A tryptophan on a loop stood out at this site on a PaaI family thioesterase from Eubacteriales, amid hydrophobic helical surfaces and a short strand. The binder was a 75-residue minibinder with four strands and a helix. All structures here were modelled, and every effect on binding came from calculation rather than experiment.

Target sequence: MDYKKMLEEKKRLSEGTDDKSQKIMEQVIRRVIAGDWNMTPDGTKAEKAGVQTSKDRGPRIHDMMRKEFVSCDEEKGILTLAFEVEEWELNPNGVMHGGLIATAMDTTCGMLVRYLSGKLGASTISLNVDYLRPVPLGDRLLVTARVLRIGRKVANLTAEAVRASDGKTADAAAAVFYLGE

Starting binder: LKVEASNRLLERGGKEYLLVIIVIIDPDMPNGNITVVGVLVDYDTEEVVGAASRIVPPSEKEKAKKALALEMVNV

Backbone model:
């Protein structure tokens, strides 16, 4: 089964067509029109997009690394994000730290896998990164992740990162994700 | 006022969530801009657990819907 056919089947199975999902969606629409869509049950405003928010925790690395959505081709299983290279991200040689390059690639792969599979708990089994060119301060790292396959328990991806300034490939990766039970 | 909506079922550790993406097309918006809203709902309790929005030109509608959905699955 080719990837495109598998993706179409998974998308259809992930849609909430049952009566309860439709009821919830109708309720959300009414709340959005009323301007009441981001309130918690106790009347406080939801602070962040996502499955879980916490007012008691400090910033996470995903909050500290500035990223921007560039494009997603669901049919081909491709996601591109842009990461700004900031001073705190530099190694002693004044270029982007290899560990943070790996974080950018892991994040991009993980977002794509979770989005396509609907498995929010999907987690990295392995990530292999080749560092081919340095990424200087003030550049943007464009990370493109591509799904090779999404199985029942495991997904395989590749990723490539280019420097926005000159379009040259800086990094390449292969990733494996566990999709859970 | 026109509204378009779609949803996606998501799960983590056996717990289910409904991601609802809503496009609001209001003729009174400046420059014809539209509002795209993402709302993540606990499927069992029906409570909102996450939300985000963007205001974009109509030509960016599909891009904004995808960007919000990807943002909201990133926990």
């Amino acid at each position: 089964m080719d990837y495109k056919k598998m993706l179409e089947e998974k998308k259809r199975l992930s849609e909430g067509t049952d009566d309860k999902s439709q009821k919830i969606m109708e309720q959300v629409i009414r709340r959005v029109i009323a301007g009441d869509w981001n309130m918690t049950p106790d009347g406080t405003k939801a602070e962040k997009a996502g499955v879980q928010t916490s007012k008691d925790r400090g910033p996470r690395i995903h909050d500290m690394m500035r990223k921007e959505f560039v494009s997603c081709d669901e049919e081909k299983g491709i996601l591109t994000l842009a990461f700004e290279v900031e001073e705190w991200e530099l190694n002693p040689n004044g270029v982007m730290h290899g560990g943070l390059i790996a974080t950018a690639m892991d994040t991009t792969c993980g977002m794509l896998v979770r989005y396509l599979s609907g498995k929010l708990g999907a987690s990295t089994i392995s990530l292999n990164v080749d560092y081919l060119r340095p990424v200087p301060l003030g550049d943007r790292l464009l990370v493109t992740a591509r799904v090779l396959r999404i199985g029942r328990k495991v997904a395989n991806l590749t990723a490539e990162a280019v420097r926005a300034s000159d379009g040259k490939t800086a990094d390449a990766a292969a990733a494996v994700f566990y999709l859970g039970e | 006022l026109k509204v378009e909506a779609s949803n996606r079922l998501l799960e983590r550790g056996g717990k289910e969530y409904l991601l609802v993406i809503i496009v609001i097309i209001d003729p009174d918006m400046p420059n014809g801009n539209i509002t795209v809203v993402g709302v993540l709902v606990d499927y069992d309790t029906e409570e909102v657990v996450g939300a985000a929005s963007r205001i974009v030109p109509p030509s960016e509608k599909e891009k904004a819907k995808k960007a919000l959905a990807l943002e909201m699955v990133n926990v």

The binder's sheet covered the target helix bearing Ile24, Met25, Val28, Ile29 and Val32, while its helix lay against target Phe69, Met111 and Tyr115. Each design was compared with the reference, the best sequence so far. Swaps always name binder residues.

Glu11Ser replaced a first-strand glutamate that formed a salt bridge with target Lys119 and backbone hydrogen bonds with Gly118 and Leu120. Predicted binding was unchanged. Serine gave up the salt bridge but kept the backbone pairing, suggesting that the charge was dispensable.

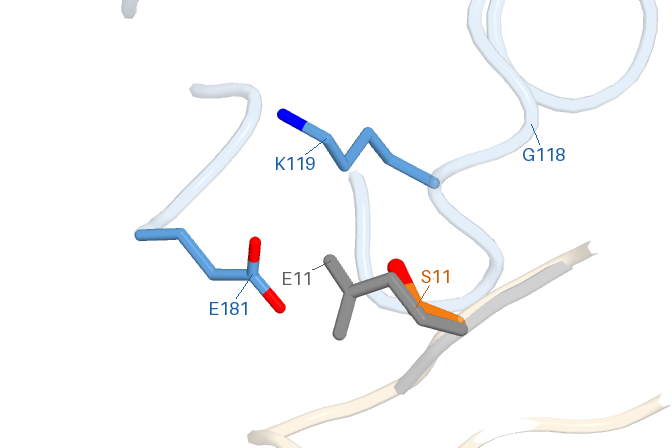
Glu11Ser near target Gly118, Lys119 and Glu181, with the old side chain gray, the new one orange and target residues blue. Each close-up shows one of several predicted models, with close polar atoms joined by dashes; the text follows the consensus of the predictions, so the two can differ.

Val39Ile enlarged a third-strand residue resting on target Val28. The swap was predicted to be harmless. Isoleucine also reached target Val32, but the added contact brought no evident benefit, and valine stayed.

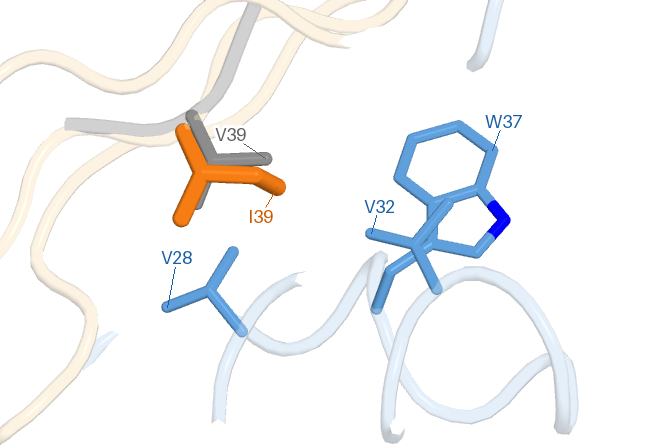
Val39Ile with target Val28, Val32 and Trp37.

Ile22Leu + Leu40Lys + Glu46Gln came next. Ile22, on the second strand, touched target Val28, Ile29 and Val32; Leu40 had no stable partner; Glu46 lay against target Lys20 and Ile24 and paired with Lys23. The modelled interaction held level. Leu22 retained Ile29 and Val32, Lys40 grazed Leu120, and Gln46 kept only Ile24, so this salt bridge also seemed expendable.

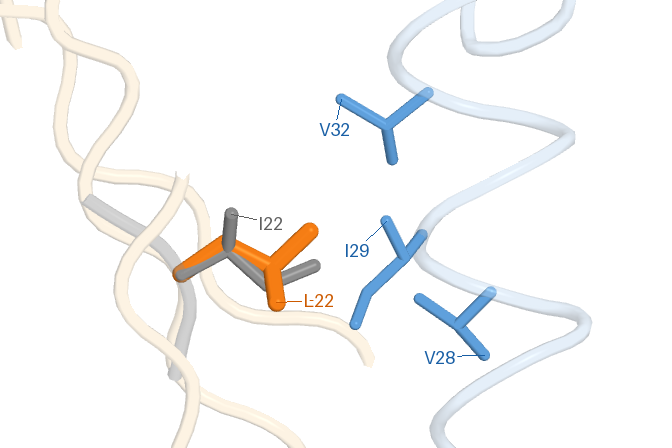
Ile22Leu with target Val28, Ile29 and Val32.

Ala67Leu put a larger side chain where the binder's helix met target Phe69. Predicted affinity was lower. Leucine touched the same ring and found no new partner, perhaps because its bulk kept the helix from settling closely.

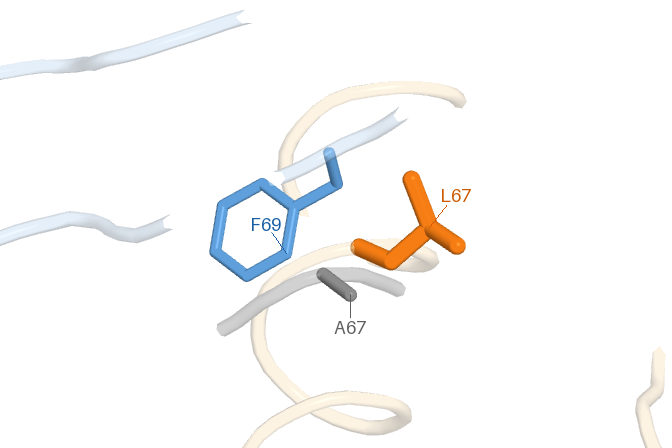
Ala67Leu beside target Phe69.

Ala51Met lengthened a fourth-strand residue that touched target Trp37. Predicted binding was improved, and this design became the reference. Methionine remained against the tryptophan, and new backbone hydrogen bonds joined binder Met51 to target Gln52 and binder Val49 to target Ser54. Binder Arg8 also gained a bond to the backbone of target Leu116. The flexible, nonpolar side chain probably suited the indole ring and helped the strand pair with the neighboring target loop.

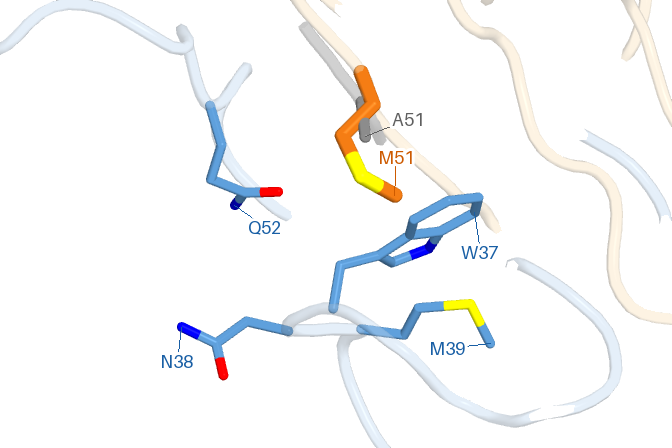
Ala51Met with target Trp37, Asn38, Met39 and Gln52.

Val37Ile added a carbon to a third-strand residue in contact with target Val32. The modelled interaction got weaker. Isoleucine only brushed Val32, and the backbone bonds to target Gln52 and Ser54 disappeared, as did the bond to Leu116. Crowding here may have displaced the edge of the sheet.

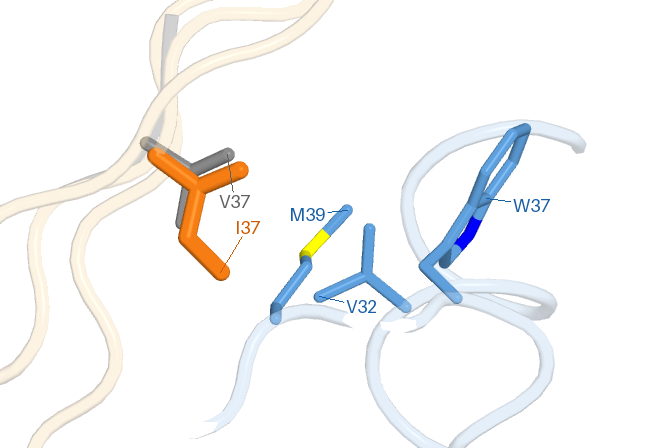
Val37Ile with target Val32, Trp37 and Met39.

Ser6Met + Arg8Tyr + Leu18Ala altered the first two strands. Ser6 had skimmed target Met25, Arg8 had hydrogen-bonded to the backbone of target Tyr115 and Leu116, and Leu18 had covered target Ser21 and Ile24. The combination was predicted to be harmful. All three replacements made only glancing contacts. Losing the arginine's bonds or the leucine's nonpolar surface could have been responsible, but the effects could not be separated.

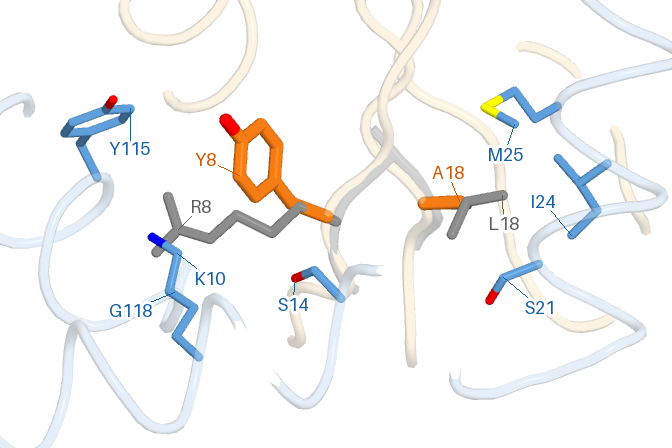
Arg8Tyr and Leu18Ala with target Ser14, Ser21, Ile24 and Tyr115.

In Ile22Gln + Val49Thr + Lys63Arg, the outgoing residues were the isoleucine on target Val28, Ile29 and Val32, the valine backbone-bonded to target Ser54, and a helix lysine on target Phe69. Predicted binding was reduced. Gln22 brought a polar amide against Ile29 and Val32, and Thr49 lost the backbone bond. Either cost may have outweighed the new hydrogen bonds from Arg63 to the backbone of target Phe69 and Val70.

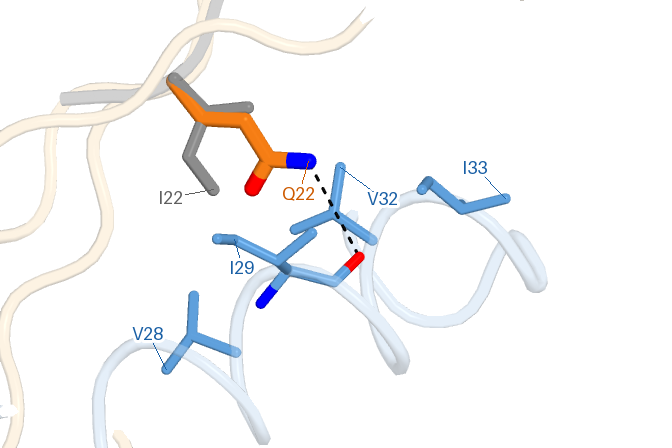
Ile22Gln with target Val28, Ile29, Val32 and Ile33.

Arg54Lys exchanged a fourth-strand residue that only just reached target Phe69. Predicted affinity did not move. Lysine made no lasting contact, consistent with a peripheral position.

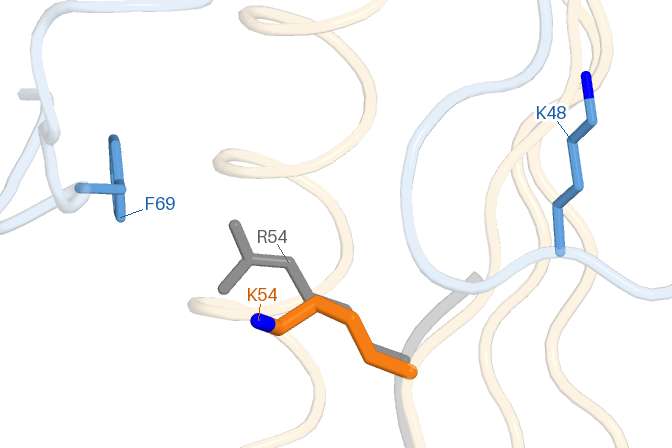
Arg54Lys near target Lys48 and Phe69.

Glu11Lys + Val41Gly + Leu70Met reversed the charge facing target Lys119, removed a side chain from target Ile24, and replaced the helix leucine nestled among target Phe69, Cys72, Leu79, Met111 and Tyr115. Together they were predicted to be harmless. Lys11 kept its backbone bonds, Gly41 lost contact, and Met70 met all of leucine's partners. That pocket apparently accepted another aliphatic side chain of similar size.

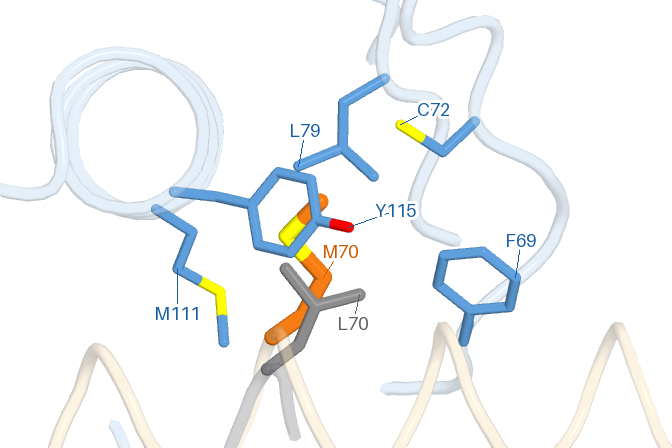
Leu70Met among target Phe69, Cys72, Leu79, Met111 and Tyr115.

Leu9Tyr + Glu11Val + Ile55Val involved a first-strand leucine that touched target Gly16 and backbone-bonded to Ser14, the glutamate paired with target Lys119, and an isoleucine with no regular contact. The modelled interaction was about as strong as before. Tyr9 traded its backbone bond for hydrogen bonds to target Asp18 and Ser21, possibly an even exchange. Val11 preserved its backbone pairing, and Val55 stayed clear of the target.

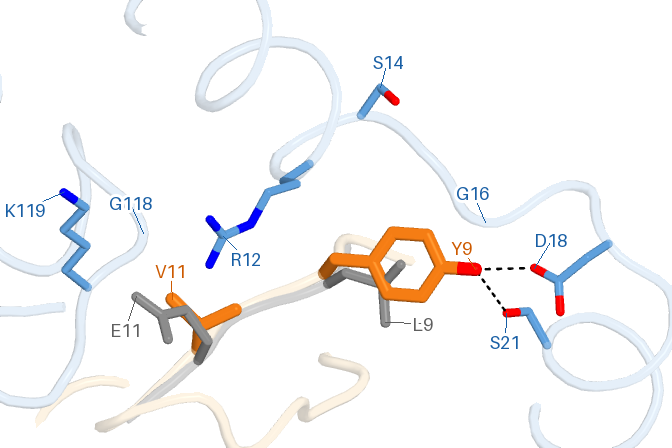
Leu9Tyr and Glu11Val with target Ser14, Gly16, Asp18, Ser21 and Lys119.

Arg8Leu + Ile22Leu + Ile24Leu removed the arginine bonded to target Tyr115 and Leu116, along with an isoleucine on target Val28, Ile29 and Val32 and another just touching Val32. Predicted binding was essentially unchanged. Leu8 lay against target Leu13 and Tyr115, while both other leucines contacted Val32. Nonpolar packing may have compensated for the arginine's bonds, which were evidently not essential in this combination.

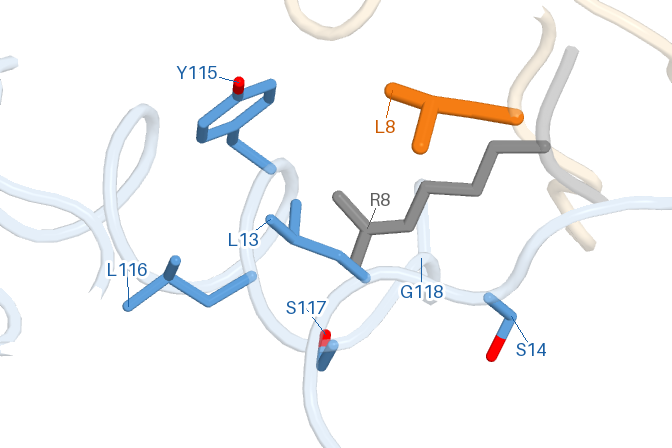
Arg8Leu with target Leu13, Ser14, Tyr115 and Leu116.

Glu11Ser + Val20Ile + Arg54Gln replaced the partner of target Lys119, a second-strand valine on target Met25, and the arginine near target Phe69. Predicted affinity was higher, and all three swaps entered the reference. Ile20 spanned target Met25 and Val28, Ser11 kept the backbone bonds, and Gln54 had no steady partner. Fuller coverage of the hydrophobic helix was a plausible cause, since earlier single swaps at 11 and 54 had been neutral, but Val20Ile was never tried alone.

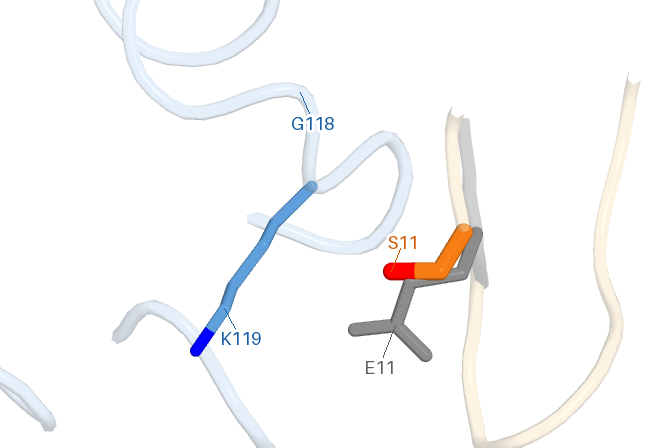
Glu11Ser beside target Gly118 and Lys119.

Ser6Gln + Arg8Tyr + Lys66Glu changed the serine near target Met25, the arginine bonded to target Tyr115 and Leu116, and a helix lysine that touched target Phe69 and bonded to the Cys72 backbone. The modelled interaction weakened. Each new residue made only faint contact. Glutamate cannot donate a side-chain hydrogen bond to a carbonyl as lysine can, and Tyr8 replaced neither of the arginine's bonds, so both were plausible contributors.

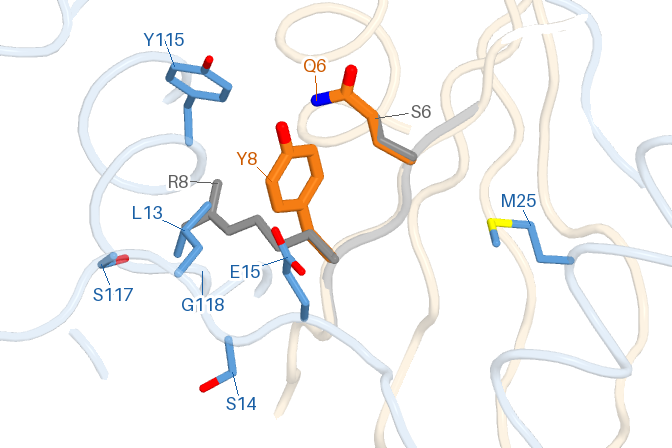
Arg8Tyr and Ser6Gln with target Leu13, Ser14, Glu15, Met25 and Tyr115.

Arg8Tyr + Leu18Phe + Val75Pro took out the same arginine, the leucine on target Ser21 and Ile24, and the terminal valine, loosely beside target Val51, Thr53 and Arg57. Predicted binding was sharply reduced. Tyr8 settled on target Leu13, Phe18 additionally reached target Met25, and Pro75 lost contact. Binder Met51 also lost its backbone bond to target Gln52. The rings or the proline may have shifted the binder, though the contacts did not fully explain so large a drop.

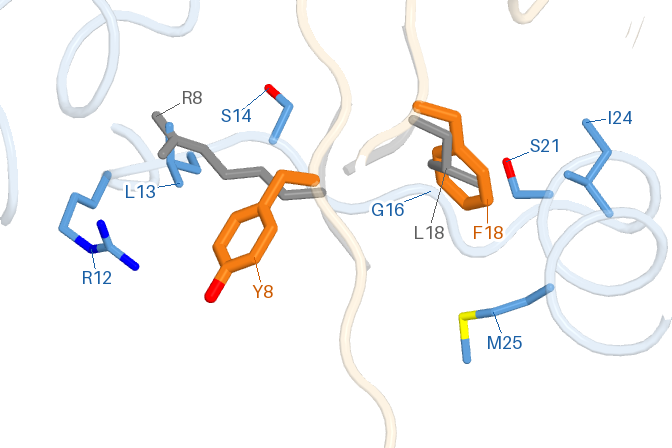
Arg8Tyr and Leu18Phe with target Leu13, Ser14, Ser21, Ile24 and Met25.

Leu10Val + Tyr43Phe + Met51Ile concerned a leucine on target Gly118 and Leu120, a loop tyrosine that covered target Lys20, Ser21 and Ile24 and bonded to Asp18, and the methionine on target Trp37. Predicted affinity stayed about level. The replacements kept these contacts apart from the bond to Asp18, suggesting that the tyrosine's ring mattered more than its hydroxyl. Ile51 also maintained the backbone bond to target Gln52.

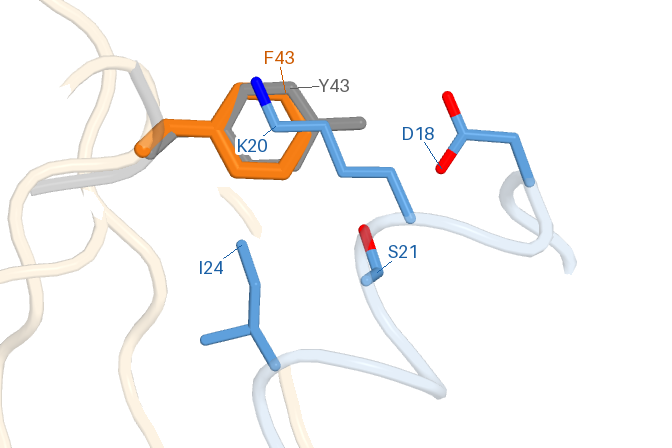
Tyr43Phe with target Asp18, Lys20, Ser21 and Ile24.

Leu18Val shortened the residue over target Ser21 and Ile24. This was predicted to be harmless, and the reference stood. Valine retained only Ser21, but binder Ile20 now touched Ile24, perhaps making up the loss.

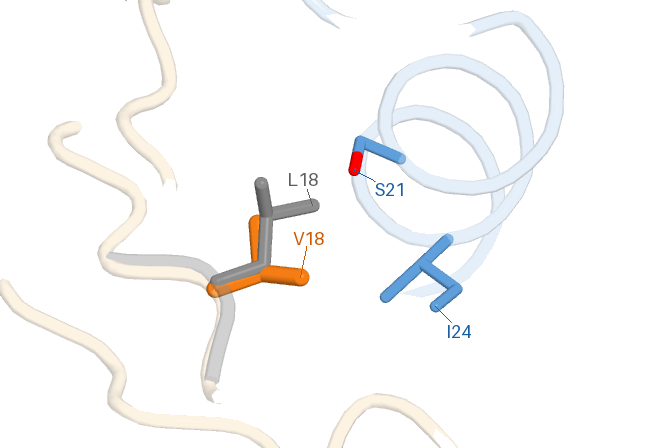
Leu18Val with target Ser21 and Ile24.

The best design overall carried Glu11Ser + Val20Ile + Ala51Met + Arg54Gln. Its predicted binding was greatly improved over the start, and its interface was modelled with confidence.

Final binder: LKVEASNRLLSRGGKEYLLIIIVIIDPDMPNGNITVVGVLVDYDTEEVVGMASQIVPPSEKEKAKKALALEMVNV

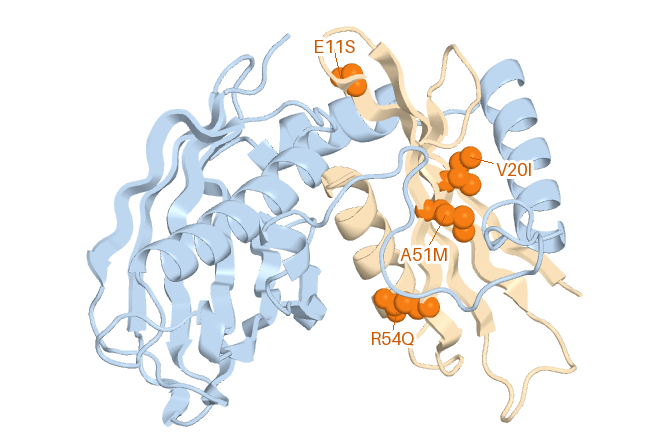
The final complex, with the target pale blue, the binder pale orange and side chains that differ from the start as orange spheres.

The predictions favored a sizeable nonpolar residue at binder position 51, against target Trp37, together with backbone pairing to target Gln52 and Ser54. Methionine gave the only isolated gain, and isoleucine was tolerated in combination. Over the target helix from Ile24 to Val32, they favored aliphatic side chains: isoleucine at 20, isoleucine or leucine at 22, leucine or valine at 18, and valine at 37. Leucine or methionine at 70 suited the pocket between target Phe69 and Tyr115. Position 11 kept its backbone bonds with every side chain tried, and the salt bridges to target Lys23 and Lys119 appeared optional.

The clearest things to avoid were extra bulk as leucine at 67 or isoleucine at 37, each predicted to be harmful alone. Tyrosine at 8, alanine or phenylalanine at 18, glutamine at 22, glutamate at 66 and proline at 75 also warranted caution, although they appeared only in combined swaps and none could be blamed individually.